Fitting a Minibinder to a SnoaL-like Domain

A tryptophan on one of the target's strands marks this site, lying between a largely hydrophobic stretch of sheet and a helical segment rich in phenylalanine, lysine and arginine. The target is a SnoaL-like domain protein from an unclassified Streptomyces, and the binder is a 72-residue minibinder. All structures and outcomes here are computed, and none has been tested by experiment.

Target, possibly one domain of the full protein: MYLAYAYLNATEYDAFGSLLDEDVSVHLPGEESVRGKDSVMWLEFSRDLVYSLESVWTTPGGVFVTGVVHPRTDSAGAVGFVDILTFSPCGLLLTRKRFHAEPPGVNHPLTVGESSGFQQKFRTRVGQLFRRWTPC

Starting design: SAFMEARDRIFIRMLRVLDRAFPAVDRDPSLEAELDRILSRFFDVYSGLFDPPSVAGLRESNRLLDRVERVI

Modelled complex:
């Protein structure tokens, strides 16, 4: 998953495209969904955004990614984001829904091996909710 | 629908609140018991919004997240 954002940061749009299902759809806030691999690749090329990832929440049904994004030419225009990602059975990106979010406060690198029992408990509860959650 | 949009916003807010709460407990383990209680209640209330919809449940979910933020 980090690979998609790494490719966008590096302007490797053909490599980014290799991660997309042919039927991929992307929904941006306030906009209609963009459908199809070529259209989604064109969208990302035209937006030319740079990502700094802060958290990744992996569940059996999909992935939530949080962080900050800005236009490549305007790093002062950074905004917080959350992406909700789903995947085809073969592991290609199938849907991506973007939300605006406030920039996170204290962020830790994605450190998997240091989870507490408190943290594990509530990460499990998030995963249970994710299976029931239906984005609008 | 406006209800489902509000429910989704709370879910996203919950993720952001947890990103702050987990480090706070790491720094100050004495917070764990209170945050466990509040968050457990939040998940019970929020999971009920899927069947049936409840405006009171939306309000209570947000209030519980407000309480978490005051603790951390």
């Amino acid at each position: 998953m980090y690979l998609a954002y790494a490719y966008l940061n590096a302007t490797e749009y053909d490599a980014f495209g290799s991660l997309l299902d042919e039927d991929v759809s992307v929904h941006l806030p306030g906009e209609e969904s963009v459908r199809g691999k070529d259209s989604v690749m064109w969208l990302e090329f035209s937006r030319d955004l740079v990502y700094s990832l802060e958290s990744v929440w992996t569940t059996p049904g999909g992935v939530f990614v949080t962080g900050v994004v800005h236009p490549r030419t305007d790093s002062a225009g950074a905004v917080g984001f959350v992406d909700i990602l789903t995947f085809s059975p073969c592991g290609l990106l199938l849907t991506r829904k973007r939300f605006h979010a406030e920039p996170p406060g204290v962020n830790h690198p994605l450190t998997v091996g240091e989870s507490s029992g408190f943290q594990q408990k509530f990460r499990t509860r998030v995963g249970q909710l994710f299976r029931r959650w239906t984005p609008c | 629908s406006a209800f489902m949009e509000a429910r989704d916003r709370i879910f996203i807010r919950m993720l952001r609140v947890l990103d702050r709460a987990f480090p706070a407990v790491d720094r100050d383990p004495s917070l764990e018991a209170e945050l466990d209680r509040i968050l457990s209640r939040f998940f019970d209330v929020y999971s009920g919004l899927f069947d049936p919809p409840s405006v009171a449940g939306l309000r209570e979910s947000n209030r519980l997240l407000d309480r978490v933020e005051r603790v951390i």

The binder's first helix lies across the sheet, meeting that tryptophan, W57, while its second follows the target from F118 to R132. Every mutation is made on the binder's working design, the best so far. Residues named below belong to the binder up to number 51 and to the target from 54 onward.

Q: For round 1, estimate whether I12→A with R16→I improves, impairs or maintains binding.

A: It likely improves predicted binding, and both mutations enter the working design. On the first helix, alanine keeps I12's contacts with target V82 and F99. R16 touched A101 and hydrogen-bonded to the E102 backbone, whereas isoleucine rests on T66 and V82. Binder F11 also reaches I84 and R20 bonds to the P103 backbone, while M4 leaves C136. Compact nonpolar side chains may seat the helix better, though neither mutation can be credited alone.

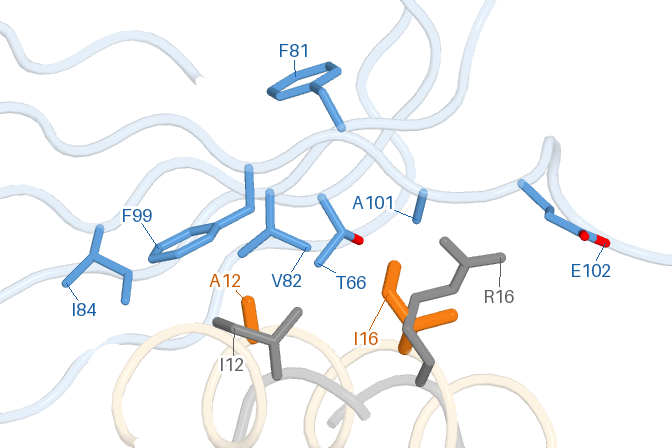
I12→A and R16→I near target T66, V82, F99 and A101, with old side chains gray, new ones orange and target residues blue. Throughout, dashed lines are the polar contacts of just the one model drawn; the description keeps to bonds found in a majority of the models.

Q: Up, down or flat: binding after R27→S and F43→W in round 2?

A: Far down, by prediction, with no reliable placement of the binder. R27 had no lasting contact, but F43, on the second helix, nestled among target F122, R125, V126 and L129. Tryptophan may be too large for that space.

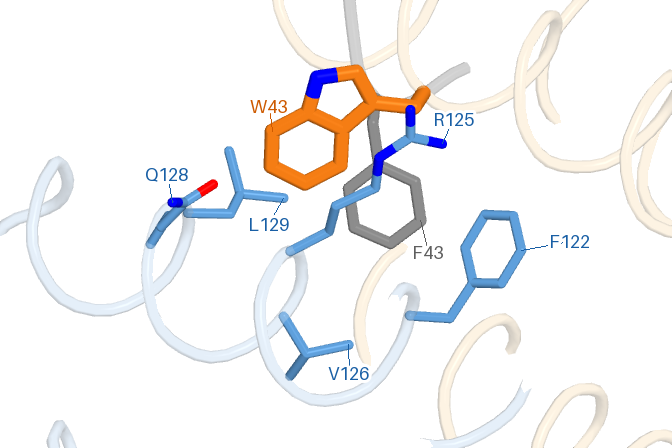
F43→W beside target F122, R125, V126 and L129.

Q: In round 3, will D36→T and L39→T let the binder engage the target more strongly?

A: No, it is predicted to engage much less strongly, and its position becomes uncertain. Both second-helix residues lay against target F118 and F122, and D36 formed a salt bridge with K121. Threonine offers neither the charge nor leucine's nonpolar reach, and it suits helices poorly, so several causes are plausible.

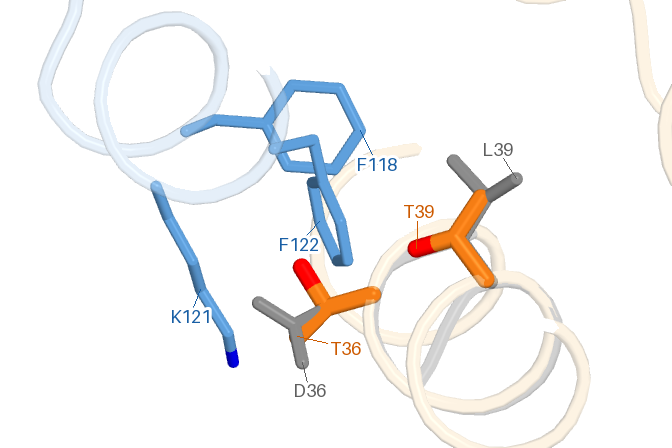
D36→T and L39→T, laid onto the earlier pose, near target F118, K121 and F122.

Q: Do M4→L and F22→Y improve, impair or maintain binding in round 4?

A: They likely impair modelled binding. L4 picks up target C136. Farther along the first helix, F22 touched W57, F118, Q119, F122 and R123, linking the target's sheet and helix, but tyrosine keeps only F118 and Q119. Its hydroxyl may fit this aromatic pocket badly.

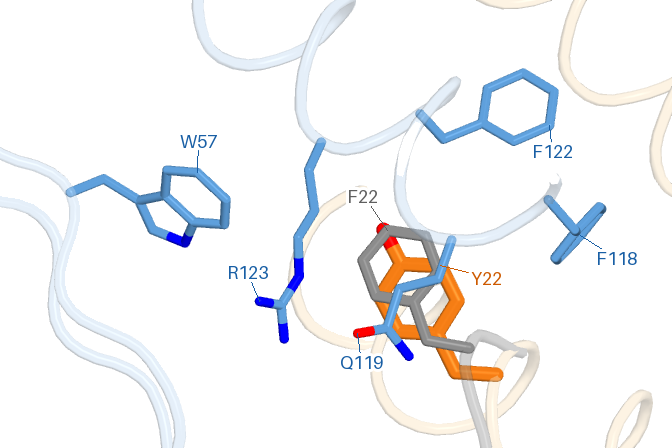
F22→Y among target W57, F118, Q119, F122 and R123.

Q: Up, down or flat: binding after F22→Y alone in round 5's place, or rather, after round 5's own mutations, D8→Q and L18→G?

A: Sharply down in the prediction, which settles on no dependable pose. On the first helix, D8 paired with target K97 and touched F99 and W133, while L18 leaned on W57. Glycine removes that side chain and tends to loosen helices, making it a reasonable but unproven suspect.

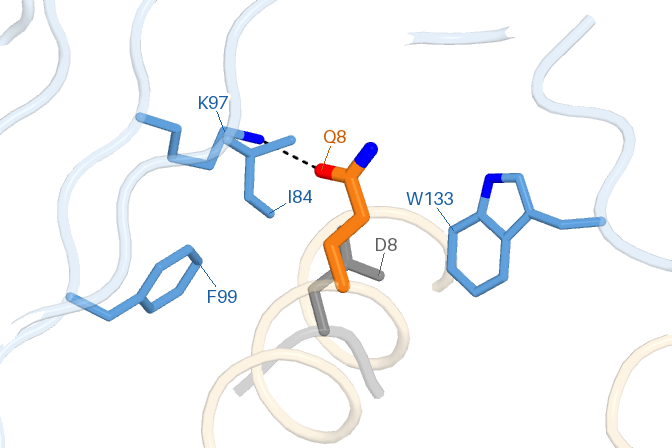
D8→Q near target I84, K97, F99 and W133.

Q: In round 6, will F22→Y by itself let the binder engage more strongly?

A: No, predicted binding is far weaker. Tyrosine retains target F118, Q119 and R123 but again loses W57 and F122, and binder L18 also comes off W57. This isolates the cost of the hydroxyl and suggests that M4→L softened it in round 4.

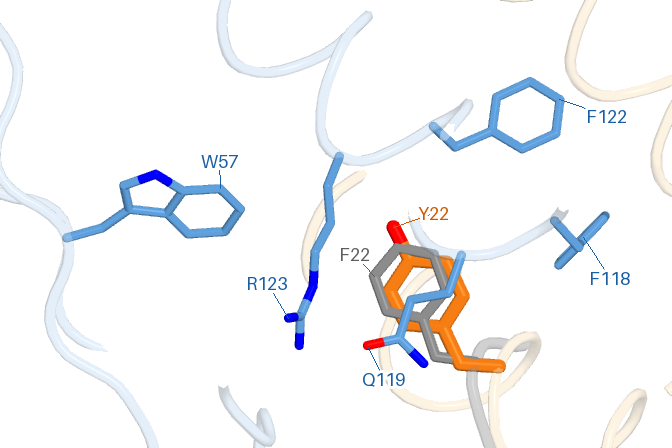
F22→Y with target W57, F118, Q119, F122 and R123.

Q: For round 7, estimate the effect of I16→M with L18→Y on binding.

A: The pair is expected to impair it severely, and no trustworthy complex emerges. I16 sat on target T66 and V82, and L18 on W57. A longer chain and a bulky polar ring may crowd the sheet, but their effects cannot be separated.

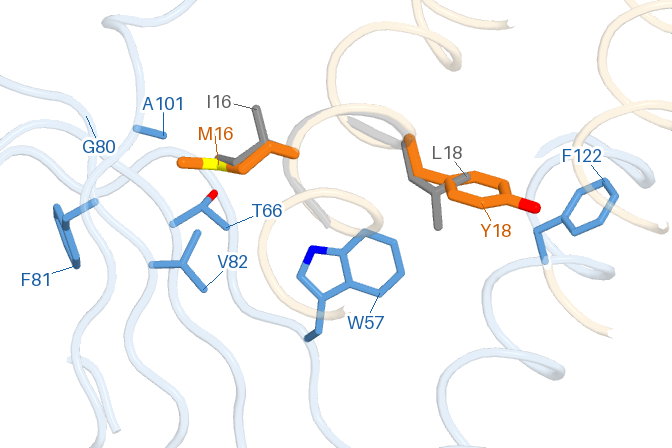
I16→M and L18→Y, laid onto the earlier pose, near target W57, T66 and V82.

Q: Up, down or flat: binding after D36→F in round 8?

A: Down, as computed. Phenylalanine might seem a natural partner for target F118 and F122, which aspartate touched, but it cannot pair with K121. The binder adopts a different pose, with F36 against G80, F81, V82, H100 and A101. An added hydrophobic ring may favor a competing arrangement.

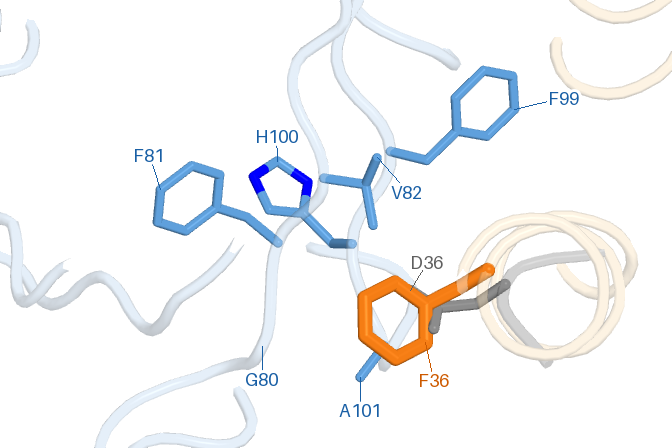
D36→F, with the old binder laid onto the new pose, near target F81, V82, H100 and A101.

Q: Will L15→W and P23→D strengthen engagement in round 9?

A: No, it is modelled as much weaker, without a credible pose. On the first helix, L15 fitted against target W57, F64 and V126, and P23 touched H108. Tryptophan plausibly overfills this central space, although the new charge at 23 could also matter.

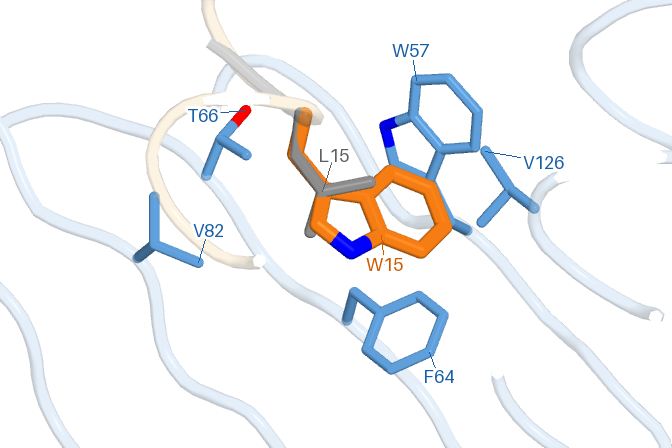
L15→W, laid onto the earlier pose, among target W57, F64 and V126.

Q: For round 10, estimate whether F22→V improves, impairs or maintains binding.

A: It likely impairs predicted binding. Valine reaches target F118 and Q119 but misses W57, F122 and R123, and a new contact between binder L18 and F122 does not compensate. Together with the tyrosine results, this suggests that the pocket prefers a full, nonpolar ring.

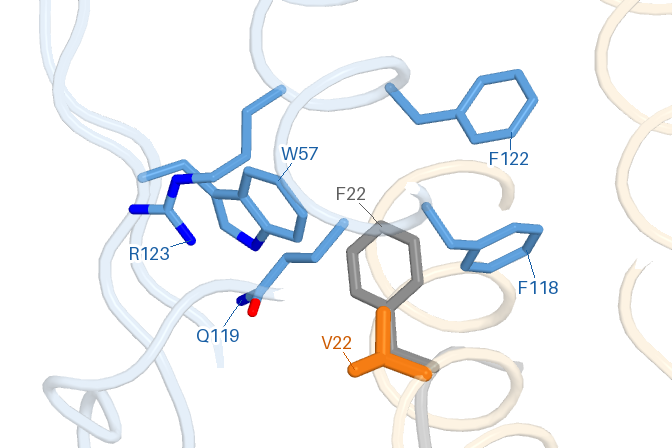
F22→V among target W57, F118, Q119, F122 and R123.

Q: Up, down or flat: binding after R20→S in round 11?

A: Down, by prediction. Arginine stretched from the first helix to hydrogen-bond with the target's P103 backbone, while serine finds no steady partner. Binder M4 gains C136 and I16 gains A101, but a long polar side chain seems worth more at this edge.

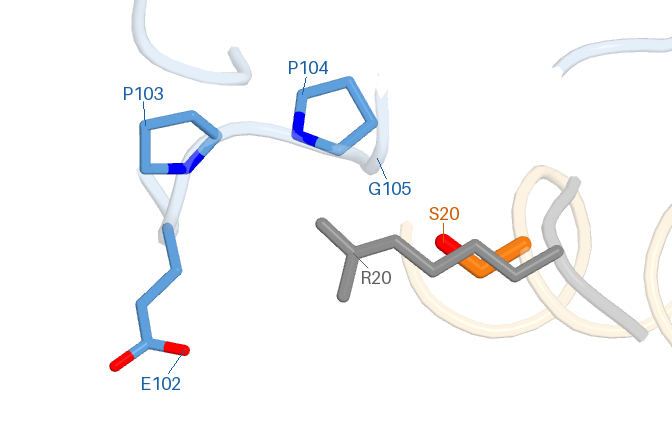
R20→S beside target E102, P103, P104 and G105.

Q: In round 12, will D44→N let the binder engage more strongly?

A: Yes, it is predicted to engage more strongly, and N44 joins the working design. On the second helix, a salt bridge to target R125 becomes a neutral hydrogen bond. The contacts do not explain the gain, though an amide may be easier to withdraw from water. Binder R20 also loses its bond to P103, so that particular bond appears dispensable.

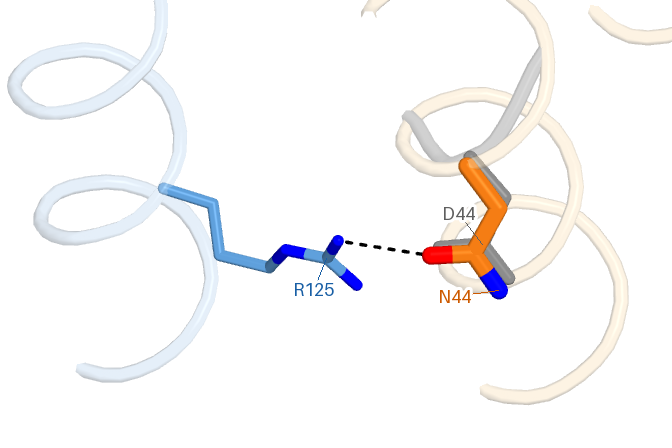
D44→N beside target R125.

Q: Does S40→D improve, impair or maintain binding in round 13?

A: It is expected to impair binding greatly. Serine, on the second helix, only grazed target K121, F122 and R125, whereas aspartate forms salt bridges with K121 and R125. Those contacts would suggest a gain. Perhaps burying a charge one turn from binder D36 costs more than the bridges return.

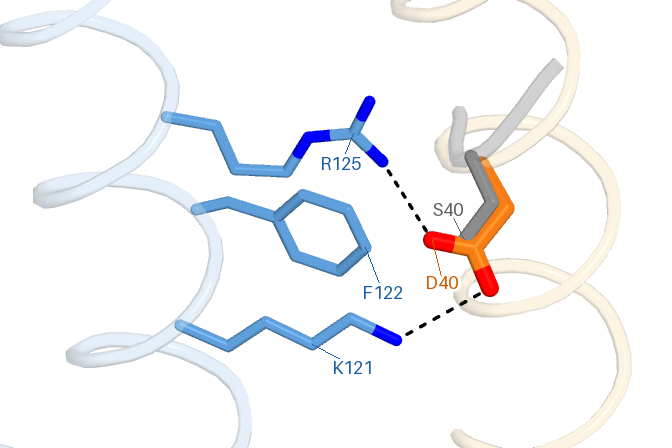
S40→D near target K121, F122 and R125.

Q: Up, down or flat: binding after R9→K and A12→G in round 14?

A: Far down, as modelled. Lysine skims target F99 just as arginine did. Alanine rested on V82 and F99, but glycine hardly reaches V82, and elsewhere binder D51 loses a salt bridge to R132. The missing methyl group and a more flexible first helix may outweigh new contacts, such as binder L15 with V126.

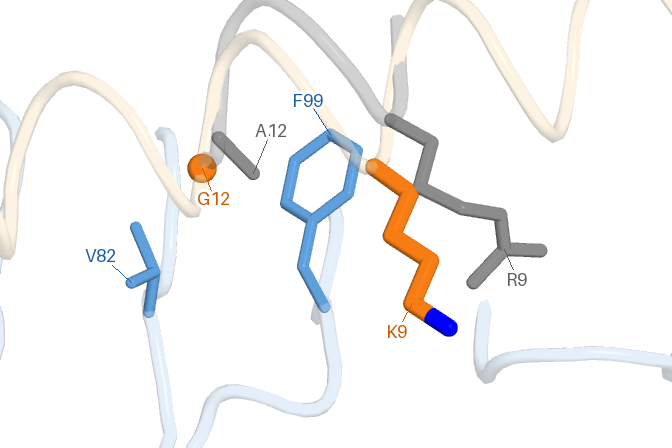
R9→K and A12→G beside target V82 and F99.

Q: Will D8→I and L35→F strengthen engagement in round 15?

A: No, computed binding is much weaker. F35, on the second helix, touches target F118 as leucine did. I8 keeps W133 but trades K97 and F99 for W57 as the binder shifts, pulling A12 off V82 and L15 off W57. A polar residue at 8 may help hold the first helix in register.

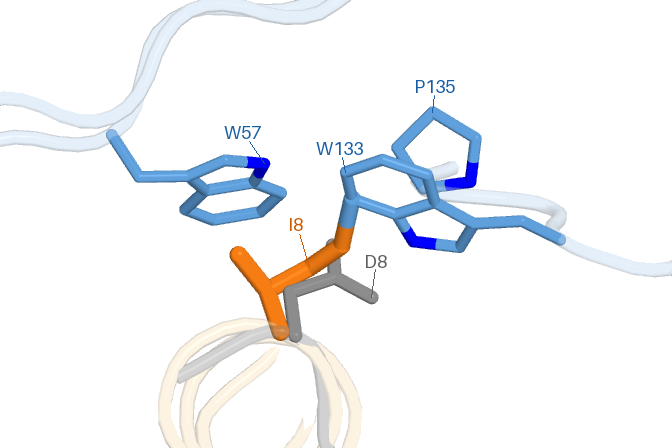
D8→I, with the old binder laid onto the new pose, near target W57, W133 and P135.

Q: For round 16, estimate the effect of V25→I with Y46→M on binding.

A: They likely impair predicted binding badly, leaving the pose unresolved. V25, on the first helix, touched target F118, and Y46, on the second, covered L129. Extra bulk at 25 or the missing ring at 46 could be responsible.

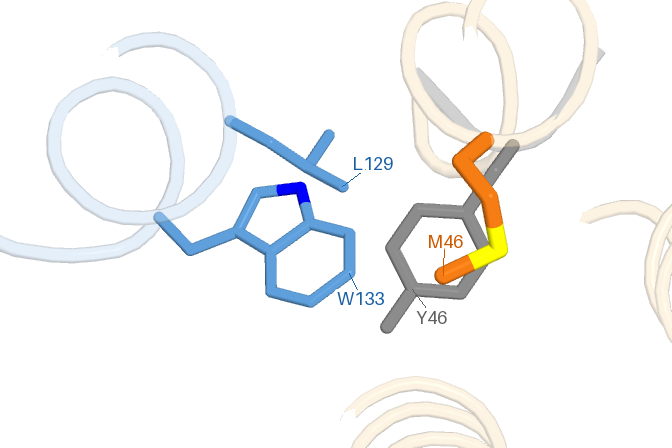
Y46→M near target L129 and W133.

Q: Up, down or flat: binding after D8→Q and D19→A in round 17?

A: Far up, by prediction, and the working design takes both. Glutamine keeps target F99 and W133, replaces the K97 salt bridge with a hydrogen bond, and also bonds to the T134 backbone. Alanine gives up D19's hydrogen bonds to S55, W57 and T66 and only brushes S55. Binder R9 gains F99, F11 gains V126 and L15 gains I84, while S47 loses its backbone bond to R132.

Shedding charge may let the first helix settle onto the hydrophobic sheet, though neither mutation is tested alone. Because glutamine is accommodated here, L18→G becomes the likelier cause of the loss in round 5.

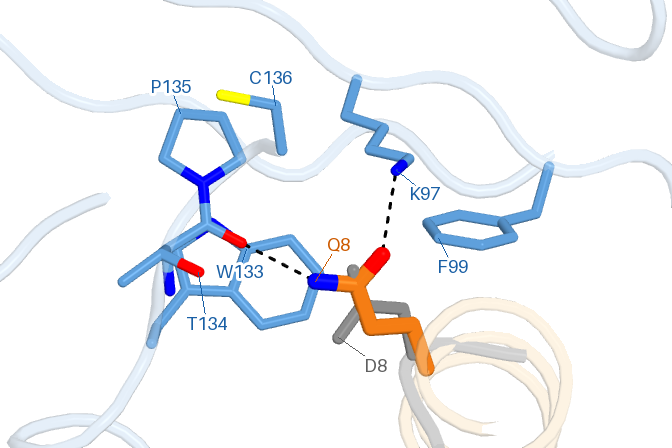
D8→Q among target K97, F99, W133 and T134.

Q: In round 18, will I16→V and A19→R let the binder engage more strongly?

A: No, it is predicted to engage far less strongly and cannot be placed with confidence. Valine trims a side chain that covered target T66, V82 and A101, while arginine puts bulk and charge where alanine just reached S55. Either could unseat the first helix.

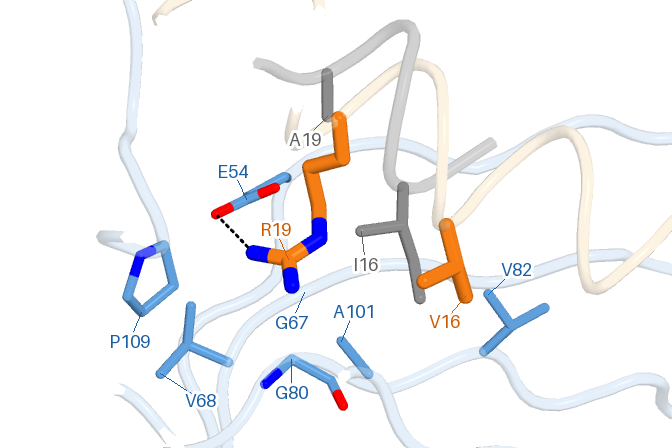
I16→V and A19→R near target E54, V68, V82 and A101.

The best design overall comes from round 17 and carries D8→Q, I12→A, R16→I, D19→A and D44→N. It is predicted to bind far better than the start, with a confidently modelled interface.

Final design: SAFMEARQRIFARMLIVLARAFPAVDRDPSLEAELDRILSRFFNVYSGLFDPPSVAGLRESNRLLDRVERVI

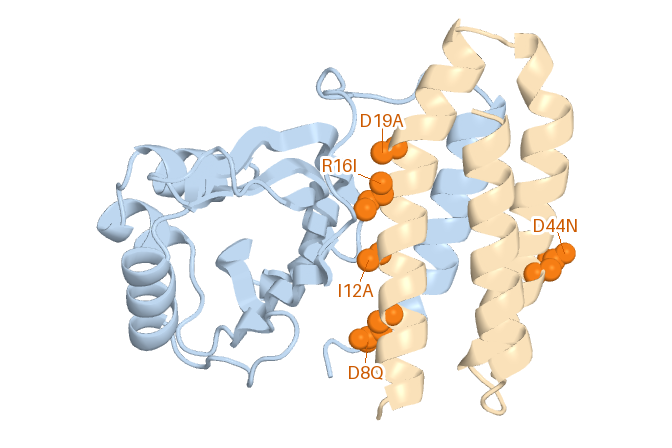
The final complex, with the target pale blue, the binder pale orange and side chains that differ from the start as orange spheres.

The predictions favor a closely fitted hydrophobic core. On the binder's first helix, F11, L15 and L18 cover the surface around target W57, F64 and I84, with small A12 and branched I16 over V82. Position 22 does best as phenylalanine, spanning W57, F118 and F122. On the second helix, L35, L39, F43 and Y46 follow the target from F118 to L129.

Around that core, they favor glutamine at 8 together with alanine at 19, arginine at 20 (now paired with target E54), aspartate at 36 facing K121, and asparagine at 44 facing R125. They disfavor tyrosine or valine at 22, phenylalanine at 36 and aspartate at 40. Paired mutations also warn, less directly, against glycine in the first helix, larger rings at 15, 18 or 43, isoleucine at 8 and arginine at 19.